Target, a bacterial HTH lysR-type domain-containing protein: MDRLETMRVFVAVAEEEGFAPAARRLAMSPPAVTRAIAALEERIGTRLLHRTTRIVLLTEAGSRFLTDCKRIRRPV
Starting binder, a 70-residue minibinder: MSTDERIIRTLRRQLRILDGIRPVIIRRMRAAYAAGDDEATERYAMDLLDVLHQISKARRLLAEEERRAA

The two are predicted to dock like this:
């Protein structure tokens, strides 16, 4: 089982720009993706995504985390 | 030095410390990721998020203090 949930779930939601397409990519239910993101935000005490629109938008912290996660996947 | 100047100096020092920690965590996270150590990668990802949250908070507070000092 892949234990890299934080990076994979957040990045999938951000790249797919939606919870449903991210859920399909991850083979997870949409409610499970929503719960994973909410749990992450609660643990760190800040929002990573704005959820008041039909389009998924990153907060400042979310945008920085996505940038750093992309650096992790790339060769130096 | 005024109280406002002391607060601004403290926040700038905090940001310098956090900016120094962030690349260390990224380097460790990258090494764990390359090694296939998913548990360590996840732990460093959480550390990185904590640091990013602290940076965001410190930047917001600094901007508020700089407006008051202007």
């Amino acid at each position: 089982m892949d234990r890299l949930e934080t990076m994979r779930v957040f990045v999938a939601v951000a790249e797919e720009e939606g919870f449903a397409p991210a859920a399909r990519r991850l083979a997870m239910s949409p409610p499970a993706v929503t719960r994973a993101i909410a749990a992450l935000e609660e643990r760190i005490g800040t929002r990573l995504l704005h959820r008041t629109t039909r389009i998924v938008l990153l907060t400042e912290a979310g945008s920085r985390f996505l940038t750093d996660c992309k650096r992790i996947r790339r060769p130096v | 030095m005024s109280t406002d100047e002391r607060i601004i100096r403290t926040l700038r020092r905090q940001l310098r410390i956090l900016d120094g920690i962030r690349p260390v965590i990224i380097r460790r996270m990258r090494a764990a990721y390359a090694a296939g150590d998913d548990e360590a990668t996840e732990r460093y990802a959480m550390d990185l998020l904590d640091v990013l949250h602290q940076i965001s908070k410190a930047r917001r507070l600094l901007a508020e203090e700089e407006r008051r000092a202007a």

LysR-type proteins are transcription regulators that bind DNA through a helix-turn-helix domain. The binder was modelled against a face of this domain built from the target's N-terminal end, the stretch around Leu40 to Thr46, and the C-terminal helix from Arg64 onward. Greasy side chains (Leu4, Met7, Leu40, Ile44, Phe65, Ile72) lay among charged ones, mostly arginines, with Asp68 as an acidic exception. In the starting model, two binder helices covered this face. On helix 1, Arg22 paired with target Asp68, while Ile26, Met29, Arg30 and Tyr33 ran along the C-terminal helix. On helix 2, Leu48, Leu49 and Leu52 met Phe65, and Glu39 paired with target Arg3.

Both the complexes and the verdicts on binding were computed, by predicting each structure and judging its interface; nothing was measured, and whether any of these designs binds is unknown.

The first step was M29A, on helix 1. Met29 had rested against target Ile72. Predicted binding was stronger, and the substitution was kept, making the M29A design the new parent. Ala29 still touched Ile72, and its neighbours Ile26 and Arg30 both gained contact with target Arg71. The smaller side chain may have let helix 1 settle closer.

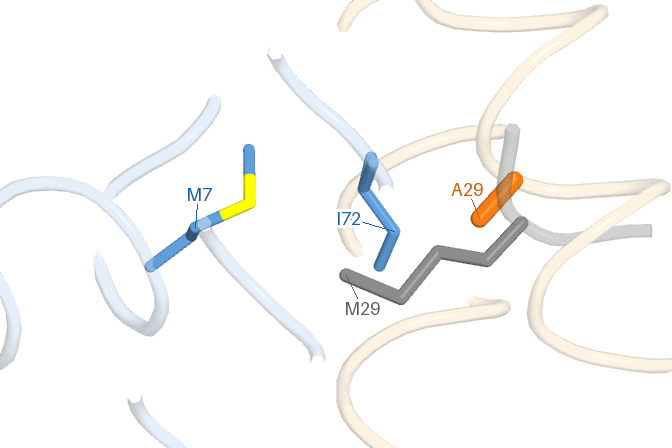
M29A, with the old side chain in gray, the new one in orange and target residues Met7 and Ile72 in blue. In every panel, a dashed line is a polar contact in that particular model; the text goes by what most predictions agree on, which may be fewer bonds.

Next came L48F, in the middle of helix 2, where Leu48 had packed against target Phe65 and Asp68. Computed binding went up again, and Phe48 joined Ala29 in the parent. The new ring reached Met7 and Ile72 as well as the two earlier partners. A larger, aromatic side chain probably suited this greasy pocket, though the whole pose shifted too, so the gain can't be pinned to the ring's own contacts.

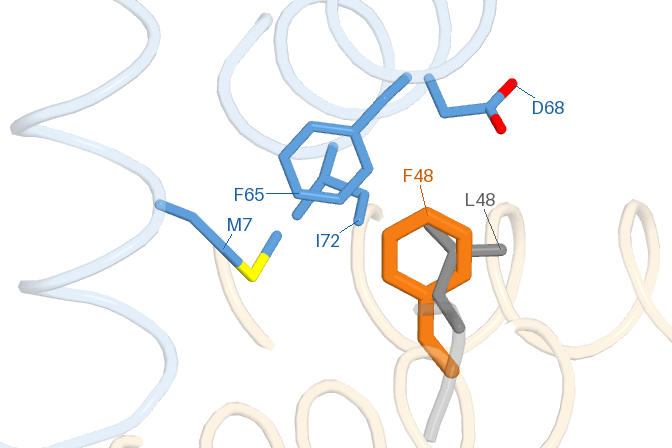
L48F, shown with target residues Met7, Phe65, Asp68 and Ile72.

The next substitution, D50F, fell two residues further along helix 2. Asp50 had formed a salt bridge with target Arg43. Predicted binding was far weaker, and the parent stood. The model no longer placed the binder with any confidence, so there were no new contacts to read. Phenylalanine carries no charge to answer Arg43, which is the likely reason.

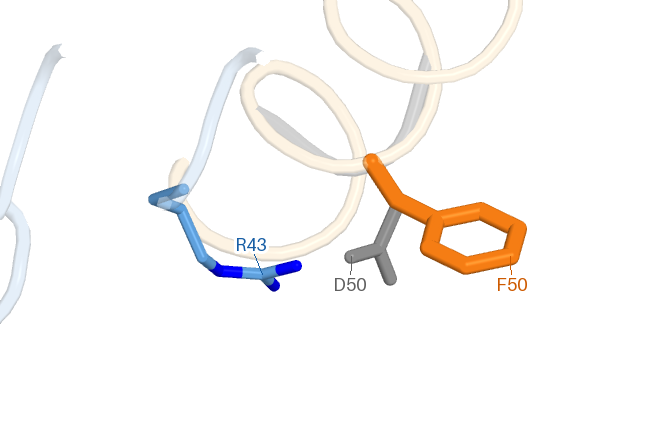
D50F laid onto the parent's pose, with target residue Arg43.

At position 42, on helix 2 near the target's N-terminus, E42D was tried. Glu42 had hydrogen-bonded to the backbone of target Arg3 and packed on Asp2 and Arg3, with its own negative charge uncomfortably near that of Asp2. The result was level with the parent, which stayed unchanged. Asp42 made a salt bridge with Arg3 in place of the earlier contacts. Keeping the acid seems to have mattered more than its length.

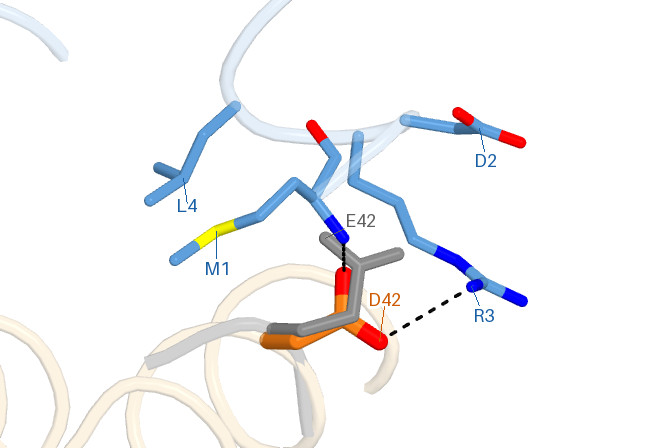
E42D, with target residues Met1, Asp2, Arg3 and Leu4.

R22N then changed the start of the helix 1 contact surface. Arg22 had a salt bridge with target Asp68 and packed along Arg64, despite the like charge there. Computed binding fell a long way, and the substitution was dropped. The binder's placement became unreliable in the model. Asparagine is shorter and uncharged, so it could not have replaced the salt bridge to Asp68, which probably explains much of the loss.

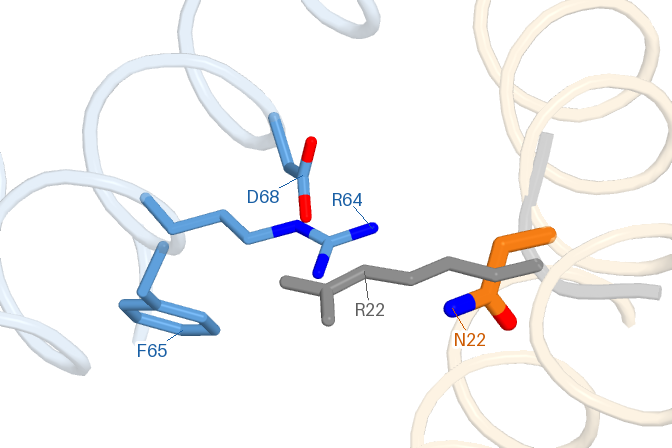
R22N laid onto the parent's pose, with target residues Arg64, Phe65 and Asp68.

The following step returned to position 48 with F48Y, a change that adds one hydroxyl to the ring. Phe48 was touching Met7, Phe65, Asp68 and Ile72 of the target. Predicted binding was weaker, and Phe48 stayed. Tyr48 gained a hydrogen bond to Asp68 but lost its contact with Ile72. The likely reading is that a polar group in a mostly greasy pocket cost more than the new hydrogen bond returned.

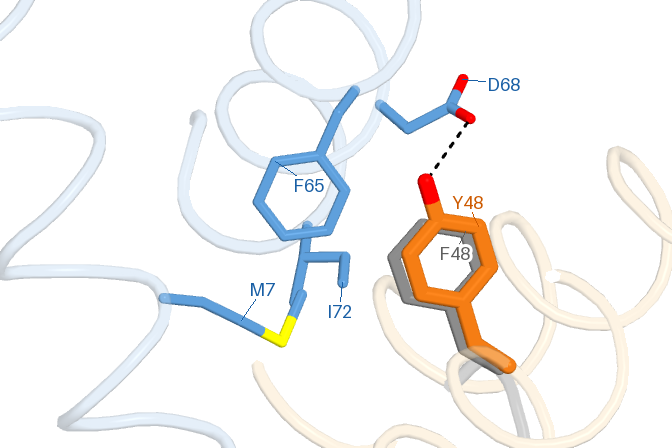
F48Y, with target residues Met7, Phe65, Asp68 and Ile72.

D50E revisited the partner of target Arg43, lengthening Asp50's side chain while keeping its charge. No real difference appeared in computed binding, and the parent kept Asp50. Glu50 held the same salt bridge with Arg43. Together with D50F, this suggests that the negative charge was the important feature here, with some freedom in length.

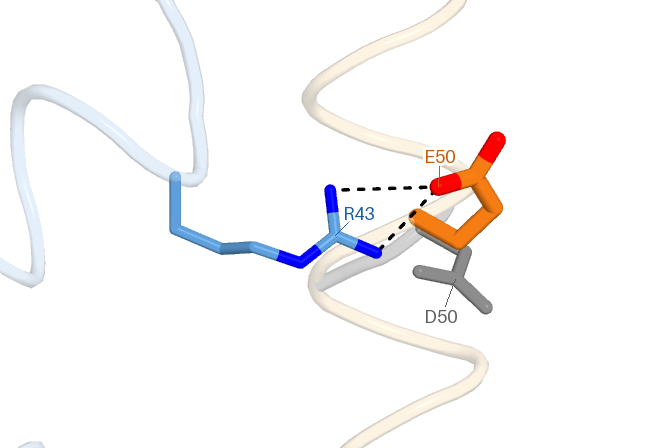
D50E, with target residue Arg43.

With A29L, position 29 on helix 1 was given a larger aliphatic side chain again. Ala29 had been touching target Ile72. Predicted binding was about even with the parent's, so alanine remained. Leu29 also packed on Ile72, while Phe48 lost its contact with that same residue. Elsewhere, Tyr33 gained a hydrogen bond to target Arg8 and Glu42 a salt bridge with Arg3. The extra bulk seems to have been tolerated without bringing a net benefit.

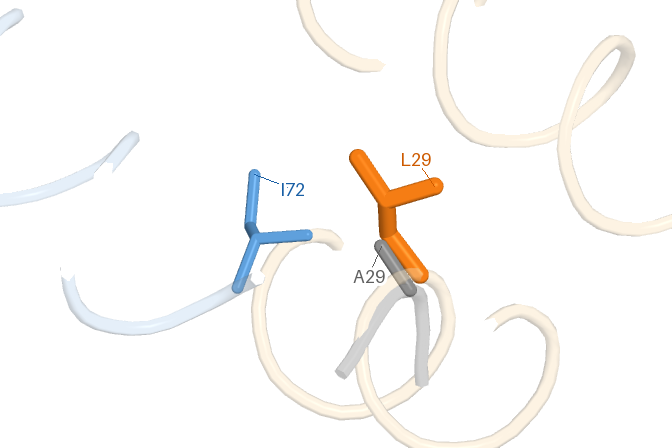
A29L, with target residue Ile72.

H53V came toward the far part of helix 2, beside the target's Arg43 to Gly45 stretch. His53 had hydrogen-bonded to the backbone of Arg43 and packed on Ile44. Computed binding dropped sharply, and histidine was retained. Again the model gave no trustworthy placement. Valine could still have offered a greasy surface to Ile44, but its side chain cannot hydrogen-bond, and that loss is the probable cause.

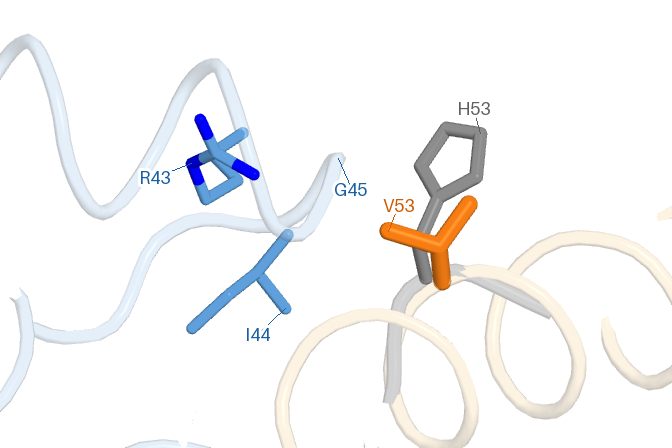
H53V laid beside the parent's side chain, with target residues Arg43, Ile44 and Gly45.

On helix 1, I26V trimmed a side chain that had packed against target Asp68 and Arg71. Predicted binding was stronger, and Val26 entered the parent alongside Ala29 and Phe48. The listed contacts were the same two residues as before, so they don't explain the gain. A slightly smaller side chain may simply have fitted better.

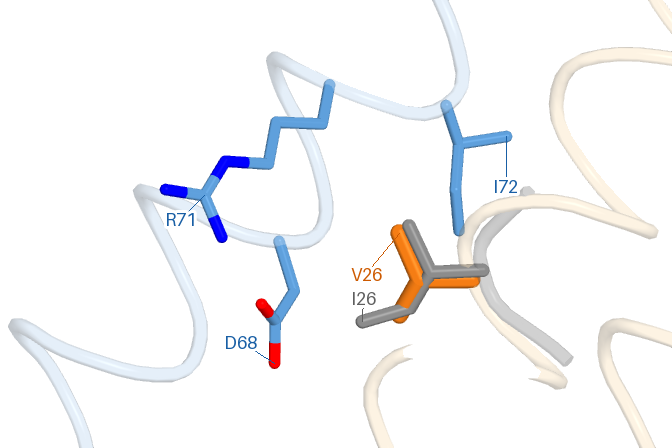
I26V, with target residues Asp68, Arg71 and Ile72.

E42K reversed the charge at position 42. In this parent, Glu42 had a salt bridge with target Arg3, a hydrogen bond to its backbone and packing against it, and still sat near the like-charged Asp2. Computed binding went down, and the glutamate was kept. Lys42 held no steady contact with the target, and both Leu49 and His53 lost a contact elsewhere. Although lysine would have removed the clash of charge with Asp2, it would have been repelled by Arg3, a plausible reason for the loss.

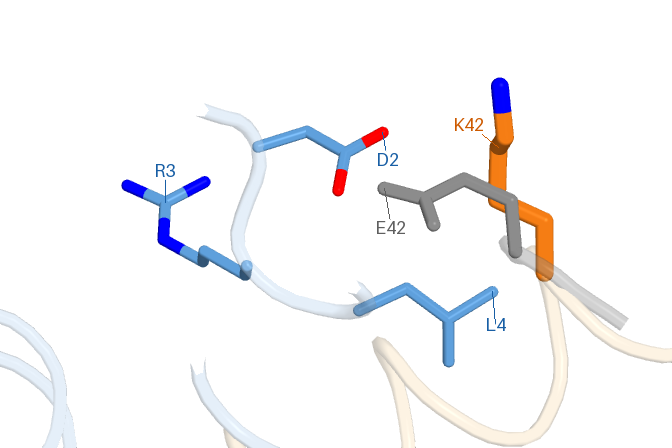
E42K, with target residues Asp2, Arg3 and Leu4.

Another substitution at position 29 followed: A29F, which put a ring where Ala29 had touched Ile72. Predicted binding was much weaker, and the parent was unchanged. Phe29 actually touched more of the target, reaching Leu4 and Met7 as well as Ile72. Meanwhile Val26 lost its contact with Arg71 and Glu42 its packing on Arg3. The ring was probably too bulky for this spot, forcing neighbours out of good positions.

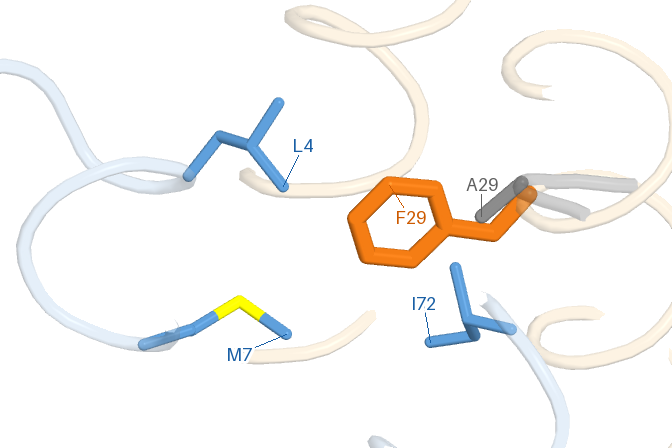
A29F, with target residues Leu4, Met7 and Ile72.

R30M was tested one position along helix 1. Arg30 had packed on target Arg71 and Ile72, with its positive charge close to that of Arg74. Computed binding fell heavily, and arginine stayed in place. Met30 kept the packing on Arg71 and Ile72 and no longer faced Arg74 with a like charge. By contacts alone it should have done no worse, so the size of the drop is not explained by them.

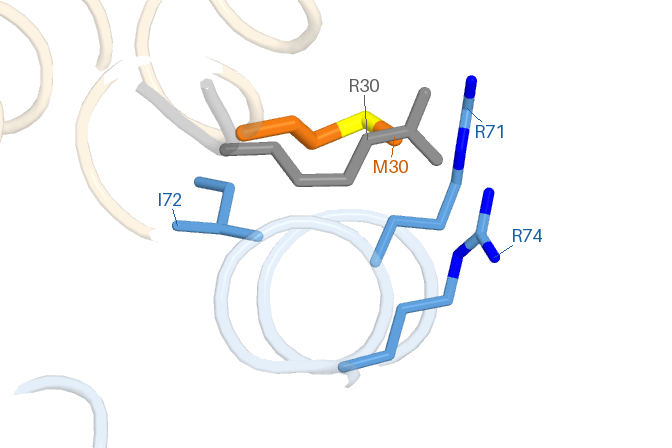
R30M, with target residues Arg71, Ile72 and Arg74.

F48R replaced the ring at position 48 with a long, charged side chain. Phe48 had been packing on target Met7, Phe65 and Asp68. Predicted binding was far weaker, and the phenylalanine remained. No dependable placement came out of the model. Arginine might have paired with Asp68, but a charged group probably sits badly among Met7 and Phe65.

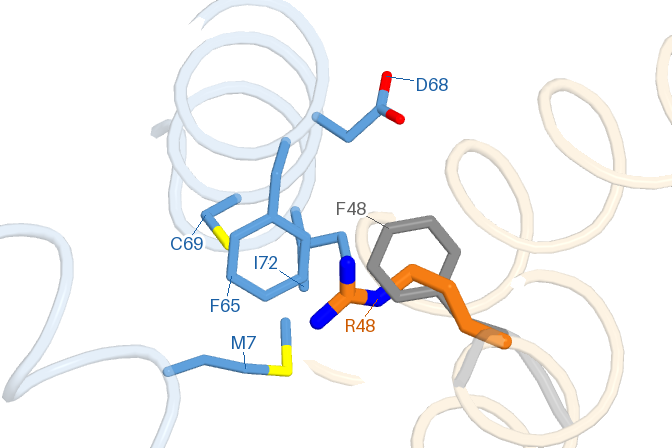
F48R laid onto the parent's pose, with target residues Met7, Phe65, Asp68, Cys69 and Ile72.

L52I, one turn further along helix 2, exchanged one branched aliphatic side chain for another of equal size. Leu52 had packed on Ile44 and Phe65 of the target. Computed binding was essentially unchanged, and the parent kept leucine. Ile52 touched the same two residues, as might be expected when size and greasiness stay the same.

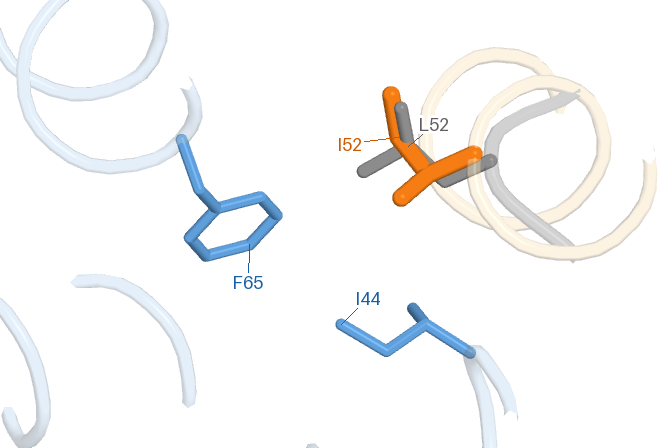
L52I, with target residues Ile44 and Phe65.

R30H went back to the arginine that packed on target Arg71 and Ile72 near the like-charged Arg74. Predicted binding was stronger, and His30 was taken into the design. Its side chain hydrogen-bonded to the backbone of Arg71 and Ile72, and it packed on Ile72 and Arg74. Those hydrogen bonds are a likely source of the gain; relief from the charge of Arg74 may have helped, but it cannot be enough alone, since methionine had offered that too.

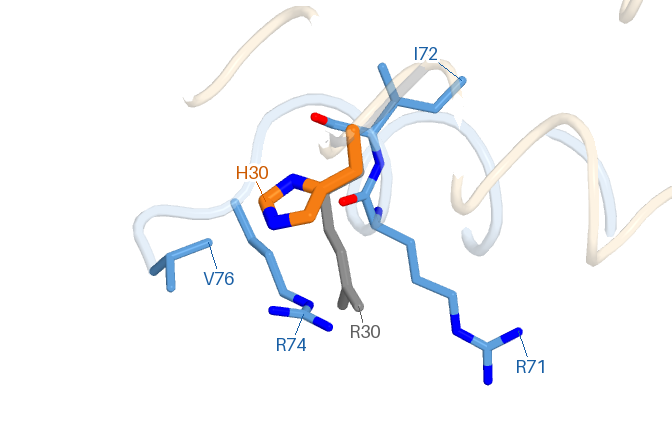
R30H, with target residues Arg71, Ile72, Arg74 and Val76.

This last design was the best overall, carrying M29A, L48F, I26V and R30H, and its computed binding was far stronger than that of the start.

Final binder: MSTDERIIRTLRRQLRILDGIRPVIVRRAHAAYAAGDDEATERYAMDFLDVLHQISKARRLLAEEERRAA

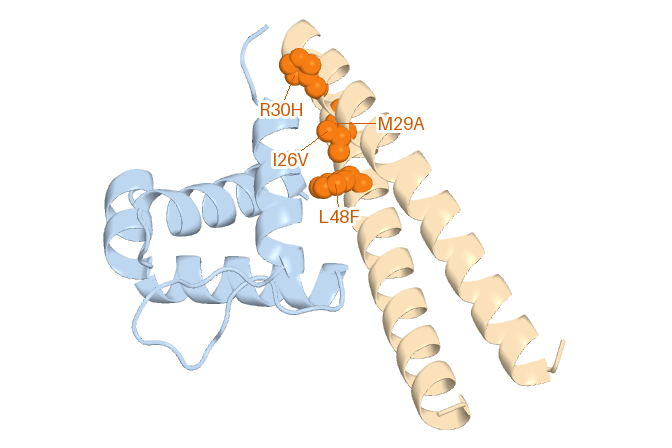
The whole final complex, with the target in pale blue, the binder in pale orange and the side chains that differ from the start as orange spheres.

The predictions favored a binder that lays a greasy centre over this face and rings it with well-matched polar groups. Position 48 was the centre: phenylalanine, set against Met7, Phe65, Asp68 and Ile72, did better than leucine, tyrosine or arginine, though the gain over leucine came with a shift in pose. Leu52 supported it against Ile44 and Phe65, where isoleucine served equally well. Helix 1 called for modest side chains where it passed Ile72 and Arg71: valine at 26, and alanine at 29, where leucine was tolerated but phenylalanine was not.

Around that centre, charge had to match. Acids suited positions 50 and 42, facing Arg43 and Arg3, and either acid would do; at 22, arginine facing Asp68 was far better than asparagine. His53 and His30 both hydrogen-bonded to the target's backbone, and replacing either kind of polar residue with a greasy one, as in H53V and R30M, was costly in the predictions. The things to avoid, then, were an uncharged residue at 50 or 22, a positive charge at 42, polar or charged groups at 48, and a ring at 29, even one that adds contacts.